Student: The target is a DUF2750 domain-containing protein from Acinetobacter: MLILGKLKNNHTFWNVDYMEVTLDQVRSVFEDVRQNRMTREEASVWAFSVISASDNDSLTLIPNEKKDKVWKGIEFLGGIDLIGIPDGYLFNEEDIIIAMTELI

The starting nanobody is: QVQLVESGGGMVQPGGSLRLSCAASGFTFSPPFISWVRRAPGKGPEWVSTIYGRSSWTSYADSVKGRFTISRDNAKNTLYLQMNSLKPEDTALYYCATKTYPGGSSFDHWGQGTQVTVSS

Modelled complex:
């Protein structure tokens, strides 16, 4: 469905979609990364699409009373693919588990 | 264009303190996070700390936990790293860095760095 919402116009560099993002969806992305069903790079791409929707006032976080937790998860996922020195990703498996516990 | 400018480095005795600043400008949208990364002589980059944009959640490398504190001043668009109980091992060029593009796996904007030297 082509969506040009009544709150946005078509002068952006991308199509404006109204996004709803739930806490359960964020938790599922964390788990998909942990279980190798989704790469960290894919999770980061998704997180930046949510950030872009927020920047364009086209984002709803659900439930509203947990919107801060939803957003914390999105911000973490944006950087989940960063490479640390000397080896591998910046955030290891334990760091991801801590983020799930503390943020979402 | 996008700029990150570090300041506040210097020479200090072991056990001393310094506060680093990172002034950010030129971003169309605020980055979701900004990190401090350091490079010691003869070594590759080592992540130190990250502060997240809206949430202000913070994370630290084990080597600096309890001694370093990252913070931000949104009015000045400036990020700080308070470094206490400094050790010779903390001697390094300190950068602030961020990622603004998806999927790159690397920080894509870096400052020029500010030197911290801890020696007697």
């Amino acid at each position: 469905m082509l969506i040009l919402g009544k709150l946005k116009n078509n002068h952006t560099f991308w199509n404006v979609d109204y996004m709803e993002v739930t806490l359960d969806q964020v938790r599922s992305v964390f788990e998909d990364v942990r279980q190798n069903r989704m790469t960290r790079e894919e999770a980061s791409v998704w997180a930046f699409s949510v950030i872009s929707a927020s920047d364009n006032d086209s984002l709803t976080l659900i439930p509203n009373e947990k919107k801060d937790k939803v957003w914390k998860g999105i911000e973490f996922l944006g950087g989940i693919d960063l490479i640390g020195i000397p080896d591998g990703y910046l955030f290891n498996e334990e760091d991801i588990i801590i983020a799930m516990t503390e943020l979402i | 264009q996008v700029q990150l400018v570090e300041s506040g480095g210097g020479m200090v005795q072991p056990g001393g303190s310094l506060r680093l600043s990172c002034a950010a400008s030129g971003f169309t949208f605020s980055p979701p996070f900004i990190s401090w990364v350091r490079r010691a002589p003869g070594k590759g980059p080592e992540w130190v700390s990250t502060i997240y944009g809206r949430s202000s959640w913070t994370s630290y490398a084990d080597s600096v936990k309890g001694r370093f504190t990252i913070s931000r001043d949104n009015a000045k668009n400036t990020l700080y790293l308070q470094m206490n109980s400094l050790k010779p091992e903390d001697t390094a060029l300190y950068y602030c860095a961020t990622k603004t593009y998806p999927g790159g796996s690397s920080f894509d904007h870096w400052g020029q760095g500010t030197q911290v030297t801890v020696s007697s």

Tutor: All structures and binding changes here are computed predictions, not measurements.

Student: Numbering sequentially along each chain, the first candidate mutates the binder's Ser105 to Gly. This CDR3 serine hydrogen-bonds to target Glu41, Asp81 and Ile83. What happens?

Tutor: Predicted binding is about the same. Glycine keeps backbone bonds to Asp81 and Ile83, which may be what matters here. Only improvements are carried forward, so the parent sequence stays.

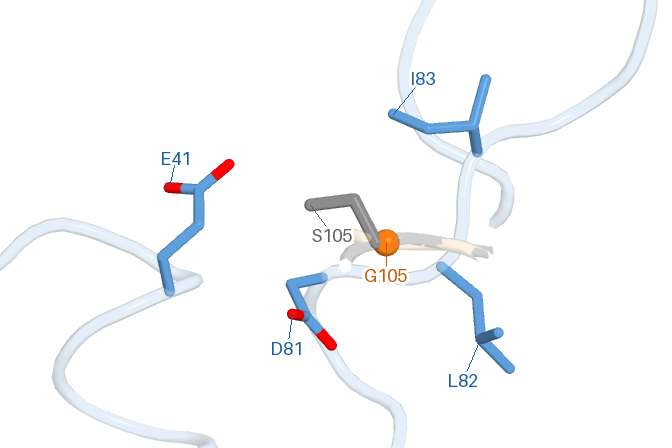
Ser105 to Gly, with the old side chain gray, the new residue orange, and target Glu41, Asp81, Leu82 and Ile83 blue. The close-ups each come from a single predicted structure, whose polar contacts are dashed; the discussion ignores those that don't recur across predictions.

Student: What about combining that mutation with Phe29 to Val, Phe33 to Glu and Ser106 to Arg? On the target, Phe29 touches Asp55, Phe33 covers Gly78, Gly79 and Leu82, and Ser106 grazes Leu82.

Tutor: Predicted binding is weaker, and the binder has no reliable placement. A charge at position 33 may suit that nonpolar patch poorly, but no mutation is isolated.

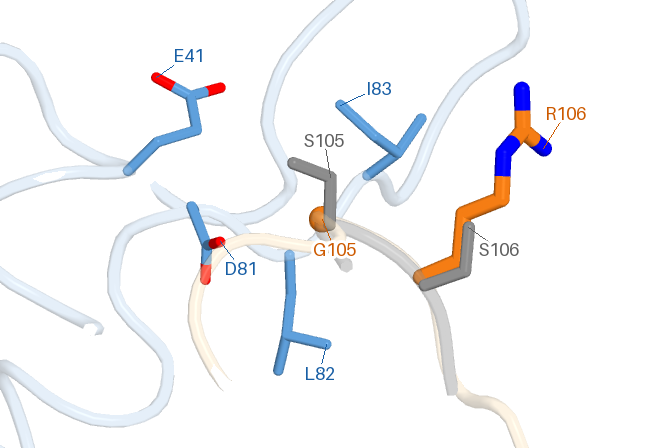
Ser105 to Gly and Ser106 to Arg, near target Glu41, Asp81, Leu82 and Ile83.

Student: And Tyr52 to Arg, in CDR2? The tyrosine lies against target Glu75 and Phe76.

Tutor: It is predicted to impair binding, leaving the arrangement uncertain. Despite the nearby glutamate, ring packing may matter more than a positive charge.

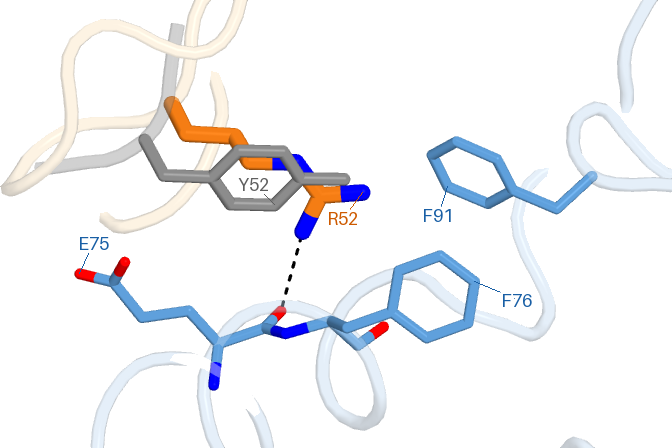
Tyr52 to Arg, near target Glu75, Phe76 and Phe91.

Student: Gly104 in CDR3 only brushes target Asp81. What does Gly104 to Ser do?

Tutor: Predicted binding hardly changes. The serine finds no consistent partner on the target.

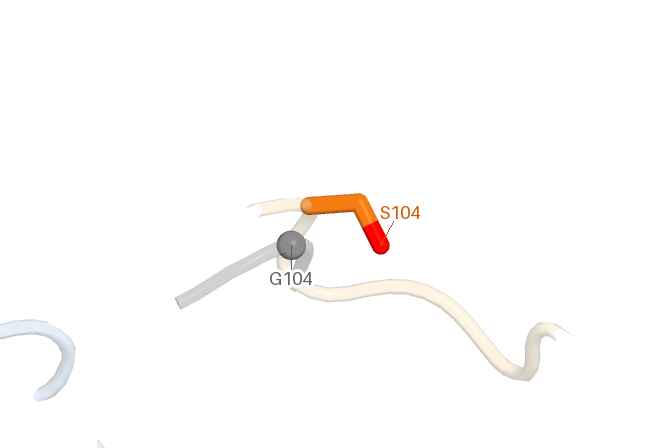
Gly104 to Ser, with no target residue close enough to show.

Student: How about Phe29 to Ser, where CDR1 rests on target Asp55?

Tutor: Binding is predicted to stay similar. Serine hydrogen-bonds to Asp55, perhaps compensating for the lost ring contact.

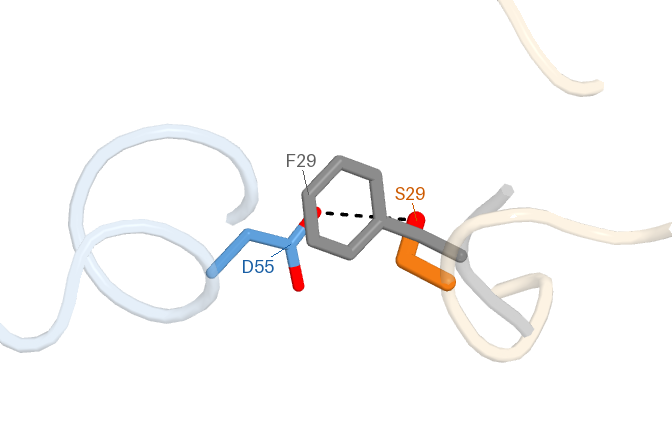
Phe29 to Ser, beside target Asp55.

Student: And Thr100 to Met? This CDR3 threonine scarcely reaches target Phe48.

Tutor: Predicted binding is essentially unchanged. Methionine also just skims Phe48, while the binder's Lys99 loses its hydrogen bonds to target Ser44 and Gly78.

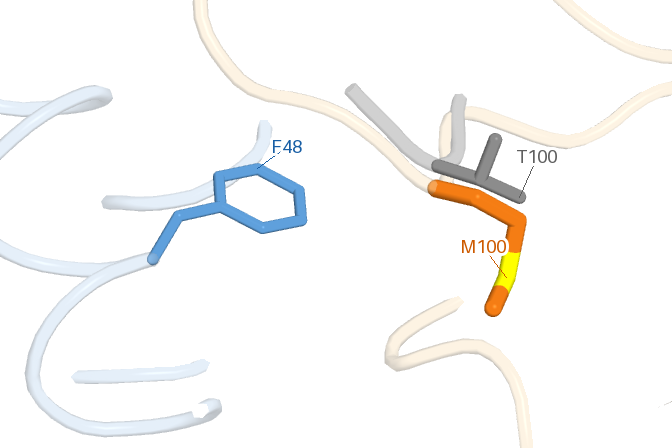
Thr100 to Met, beside target Phe48.

Student: In CDR2, the Gly53 backbone hydrogen-bonds to target Glu75. What about Gly53 to Leu?

Tutor: Predicted binding is much stronger, and this becomes the parent sequence. Leucine keeps that bond without adding contacts. Neighboring Arg54 gains a salt bridge to target Asp55 and packing against Glu75, while binder Phe33 leaves target Gly78. Replacing a flexible glycine may steady the loop and position Arg54.

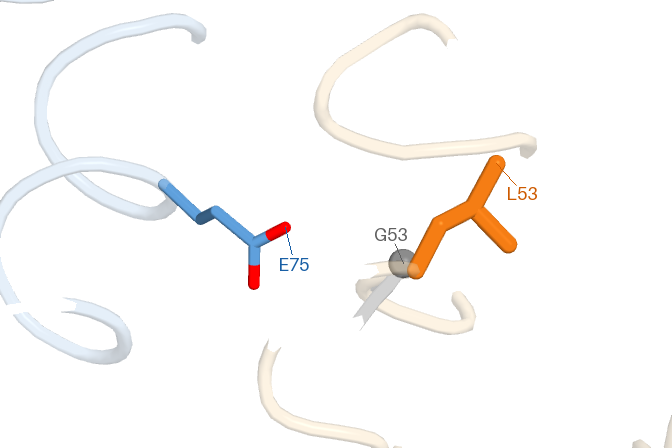
Gly53 to Leu, beside target Glu75.

Student: What does Phe29 to Ser do on this parent, where the ring still touches target Asp55?

Tutor: Here it is predicted to improve binding, and it joins the parent sequence. Serine makes the same hydrogen bond to Asp55 as before, so that contact alone doesn't explain why it helps now.

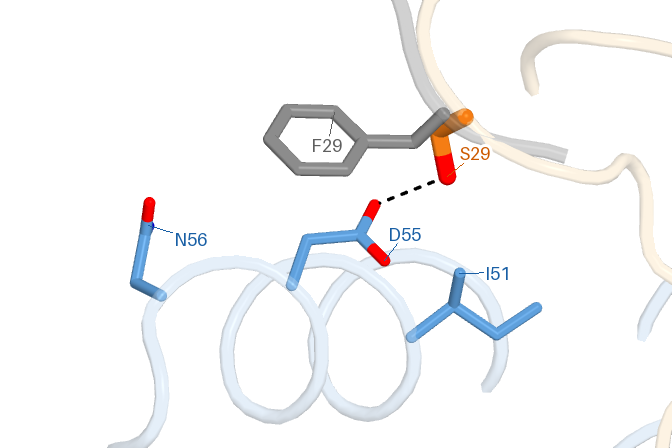
Phe29 to Ser, near target Ile51, Asp55 and Asn56.

Student: Next is Trp57 to Leu. This CDR2 tryptophan leans on target Lys72.

Tutor: Predicted binding is much weaker. Leucine touches target Leu103 instead. A broad aromatic face probably covers the lysine's hydrocarbon stem better than a short, branched side chain.

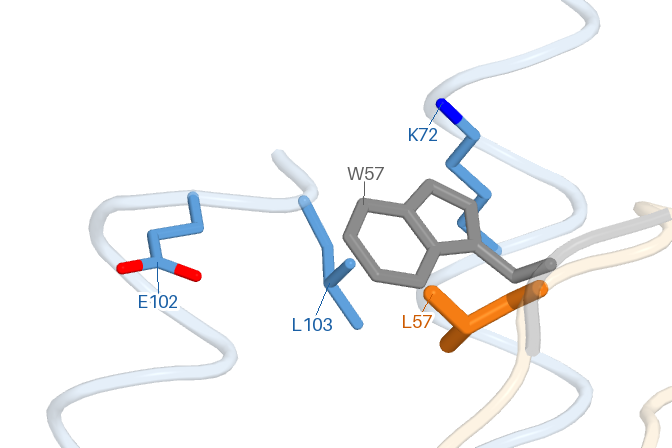
Trp57 to Leu, near target Lys72, Glu102 and Leu103.

Student: And Tyr101 to Thr, in CDR3, where tyrosine lightly touches target Phe48?

Tutor: There is little change in predicted binding. Threonine remains peripheral, although binder Gly103, Gly104 and Ser105 gain hydrogen bonds to target Ser44, Asp81 and Glu41, respectively.

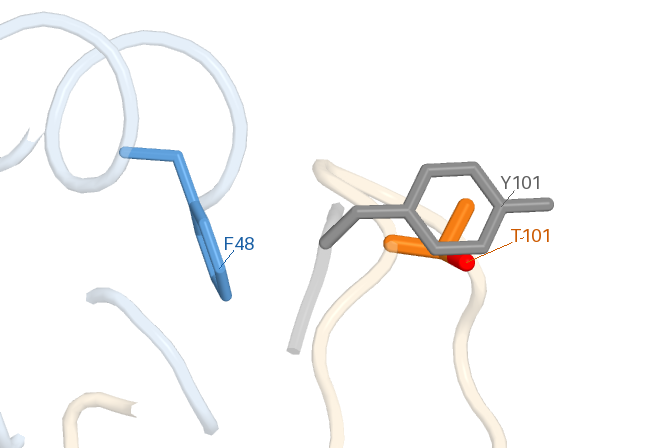
Tyr101 to Thr, beside target Phe48.

Student: Lys99 in CDR3 forms a salt bridge with target Asp81, hydrogen-bonds to Ser44 and the Gly78 backbone, and touches Leu82. What about Lys99 to Arg?

Tutor: Predicted binding holds level. Arginine trades the Ser44 bond for packing against target Phe48 and keeps the rest. Either long, positive side chain seems to serve.

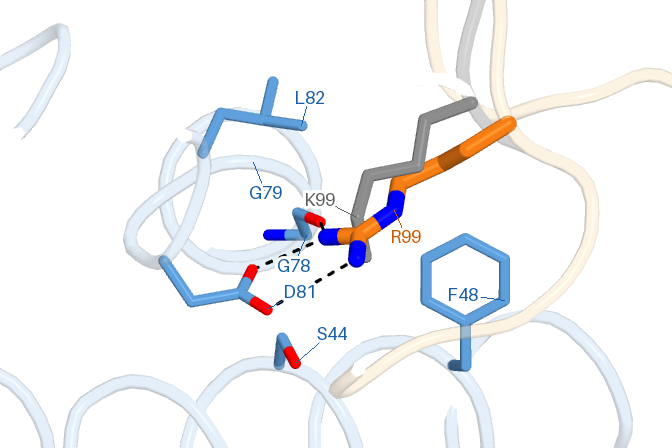
Lys99 to Arg, near target Ser44, Phe48, Gly78, Asp81 and Leu82.

Student: What about Ser105 to Gly on this parent, where serine contacts target Asp81 and Ile83?

Tutor: Again, predicted binding barely moves. Glycine bonds to both through its backbone, so the side chain appears dispensable.

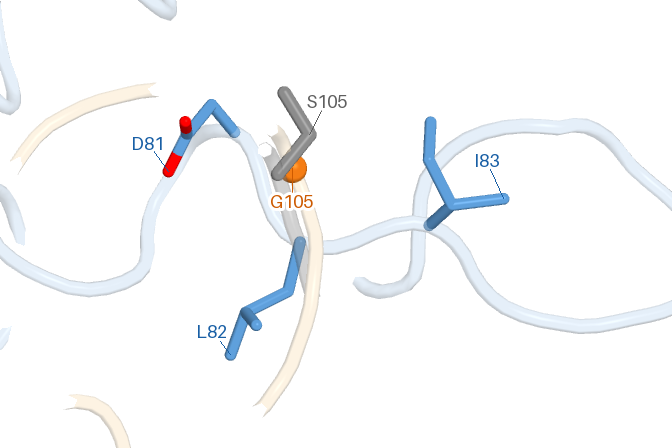
Ser105 to Gly, near target Asp81, Leu82 and Ile83.

Student: Pro32 in CDR1 sits against target Phe48, Ile51 and Glu75. How does Pro32 to Trp fare?

Tutor: It is predicted to impair binding severely. Tryptophan touches the same residues, but binder Ser29 and Leu53 lose their hydrogen bonds to target Asp55 and Glu75. Its bulk, or the loss of proline's rigidity, may disturb both loops.

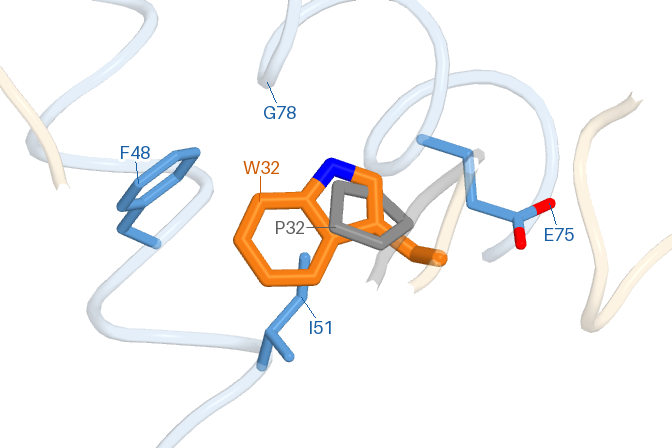
Pro32 to Trp, near target Phe48, Ile51, Glu75 and Gly78.

Student: And Arg54 to Asp? This CDR2 arginine forms salt bridges with target Asp55 and Glu75 and lies against Trp71.

Tutor: Predicted binding is far weaker, with no dependable arrangement of the complex. Aspartate probably repels the two acids that arginine attracts.

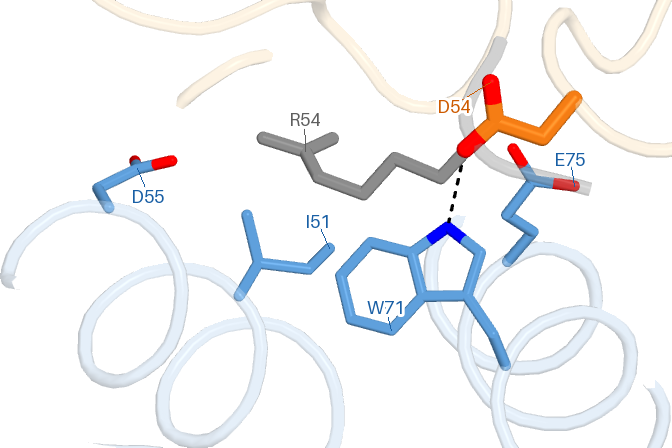
Arg54 to Asp, near target Ile51, Asp55, Trp71 and Glu75.

Student: Another candidate combines Pro32 to Phe, Tyr52 to His, Leu53 to Asn and Ser106 to Ile. The first three contact target Glu75, Pro32 also meets Phe48 and Ile51, and Ser106 grazes target Leu82.

Tutor: Together they are predicted to impair binding greatly, and no trustworthy placement emerges. Bulk at position 32 is a plausible cause, given the tryptophan result, but the effects can't be separated.

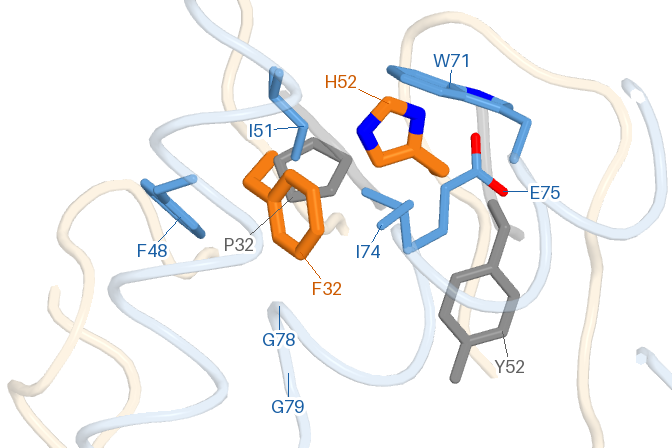
Pro32 to Phe and Tyr52 to His, near target Phe48, Ile51, Trp71 and Glu75.

Student: What about Tyr101 to Leu, at that glancing contact with target Phe48?

Tutor: Predicted binding is much the same. Leucine, like threonine, only brushes Phe48, suggesting a tolerant position.

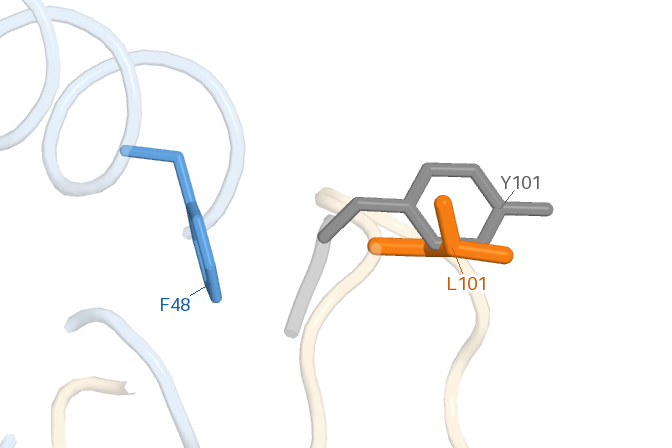
Tyr101 to Leu, beside target Phe48.

Student: Suppose Trp57 to Tyr, Lys99 to Arg, Tyr101 to Thr and Ser105 to Gly come together. On the target, Trp57 meets Lys72; Lys99 meets Ser44, Gly78, Asp81 and Leu82; Tyr101 skims Phe48; and Ser105 meets Asp81 and Ile83.

Tutor: Predicted binding is stronger, and all four enter the parent sequence. Tyr57 touches both target Lys72 and Leu103. Arg99 swaps target Ser44 for Phe48, Gly105 bonds through its backbone, and Thr101 stays peripheral. Binder Ser30 replaces Ser29 in bonding to target Asp55. The three CDR3 mutations are each neutral alone, so the gain could come from tyrosine or from the combination.

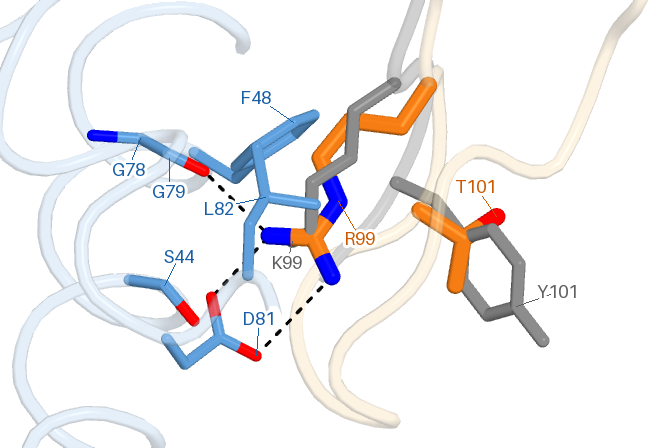
Lys99 to Arg and Tyr101 to Thr, near target Ser44, Phe48, Gly78, Asp81 and Leu82.

Student: And Pro32 to Ile, Tyr52 to Phe, Leu53 to Arg and Pro102 to Val? The first three contact target Glu75, with Pro32 also on Phe48 and Ile51, and Tyr52 on Phe76. Pro102 in CDR3 covers target Ser44, Val45 and Phe48.

Tutor: Predicted binding is much weaker. The binder shifts, position 53 loses its backbone bond to target Glu75, and Ser30 lets go of target Asp55, although Ile32, Phe52 and Val102 still make packing contacts. Losing both prolines may loosen the loops, but no single mutation can be blamed.

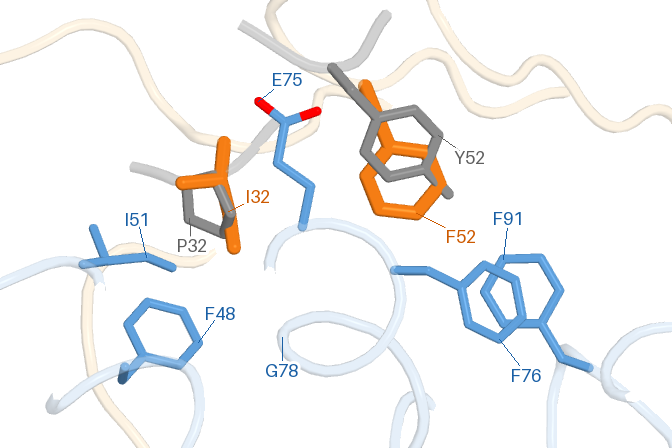
Pro32 to Ile and Tyr52 to Phe, near target Phe48, Ile51, Glu75, Phe76 and Phe91.

Student: Which candidate is best overall?

Tutor: The one carrying Phe29 to Ser, Gly53 to Leu, Trp57 to Tyr, Lys99 to Arg, Tyr101 to Thr and Ser105 to Gly. Its interface is confidently modelled, and predicted binding is much stronger than at the start.

Its sequence is: QVQLVESGGGMVQPGGSLRLSCAASGFTSSPPFISWVRRAPGKGPEWVSTIYLRSSYTSYADSVKGRFTISRDNAKNTLYLQMNSLKPEDTALYYCATRTTPGGGSFDHWGQGTQVTVSS

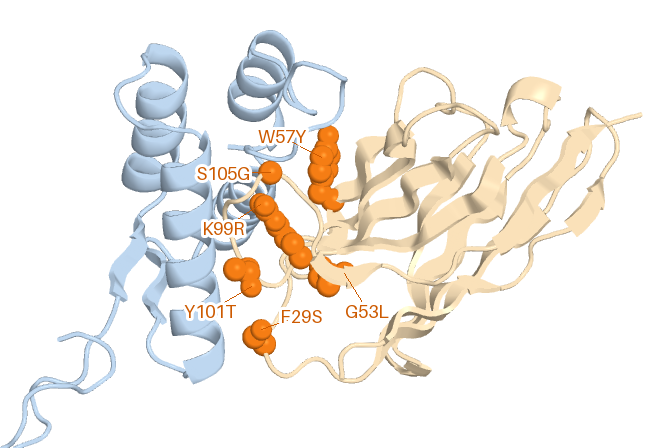
The final complex, with the target pale blue, the binder pale orange and side chains that differ from the start as orange spheres.

Student: So what does this target want from a binder?

Tutor: The predictions favor positive side chains facing its acids: arginine at binder position 54 near target Asp55 and Glu75, and lysine or arginine at 99 against target Asp81. They favor a compact proline at 32, leucine over glycine at 53, tyrosine at 52 and an aromatic ring at 57. Serine at 29 helps once Leu53 is present.

Binder Phe33 and Phe107 cover target Leu82, framework Trp47 meets target Leu90, binder Ser55 bonds to target Glu75, and Pro102 rests on target Val45 and Phe48, though none is mutated alone. Positions 100, 101, 104 and 105 tolerate the changes tried, with 105 seemingly working through its backbone.

The predictions argue against an acid at 54, bulk at 32, arginine at 52 and leucine at 57.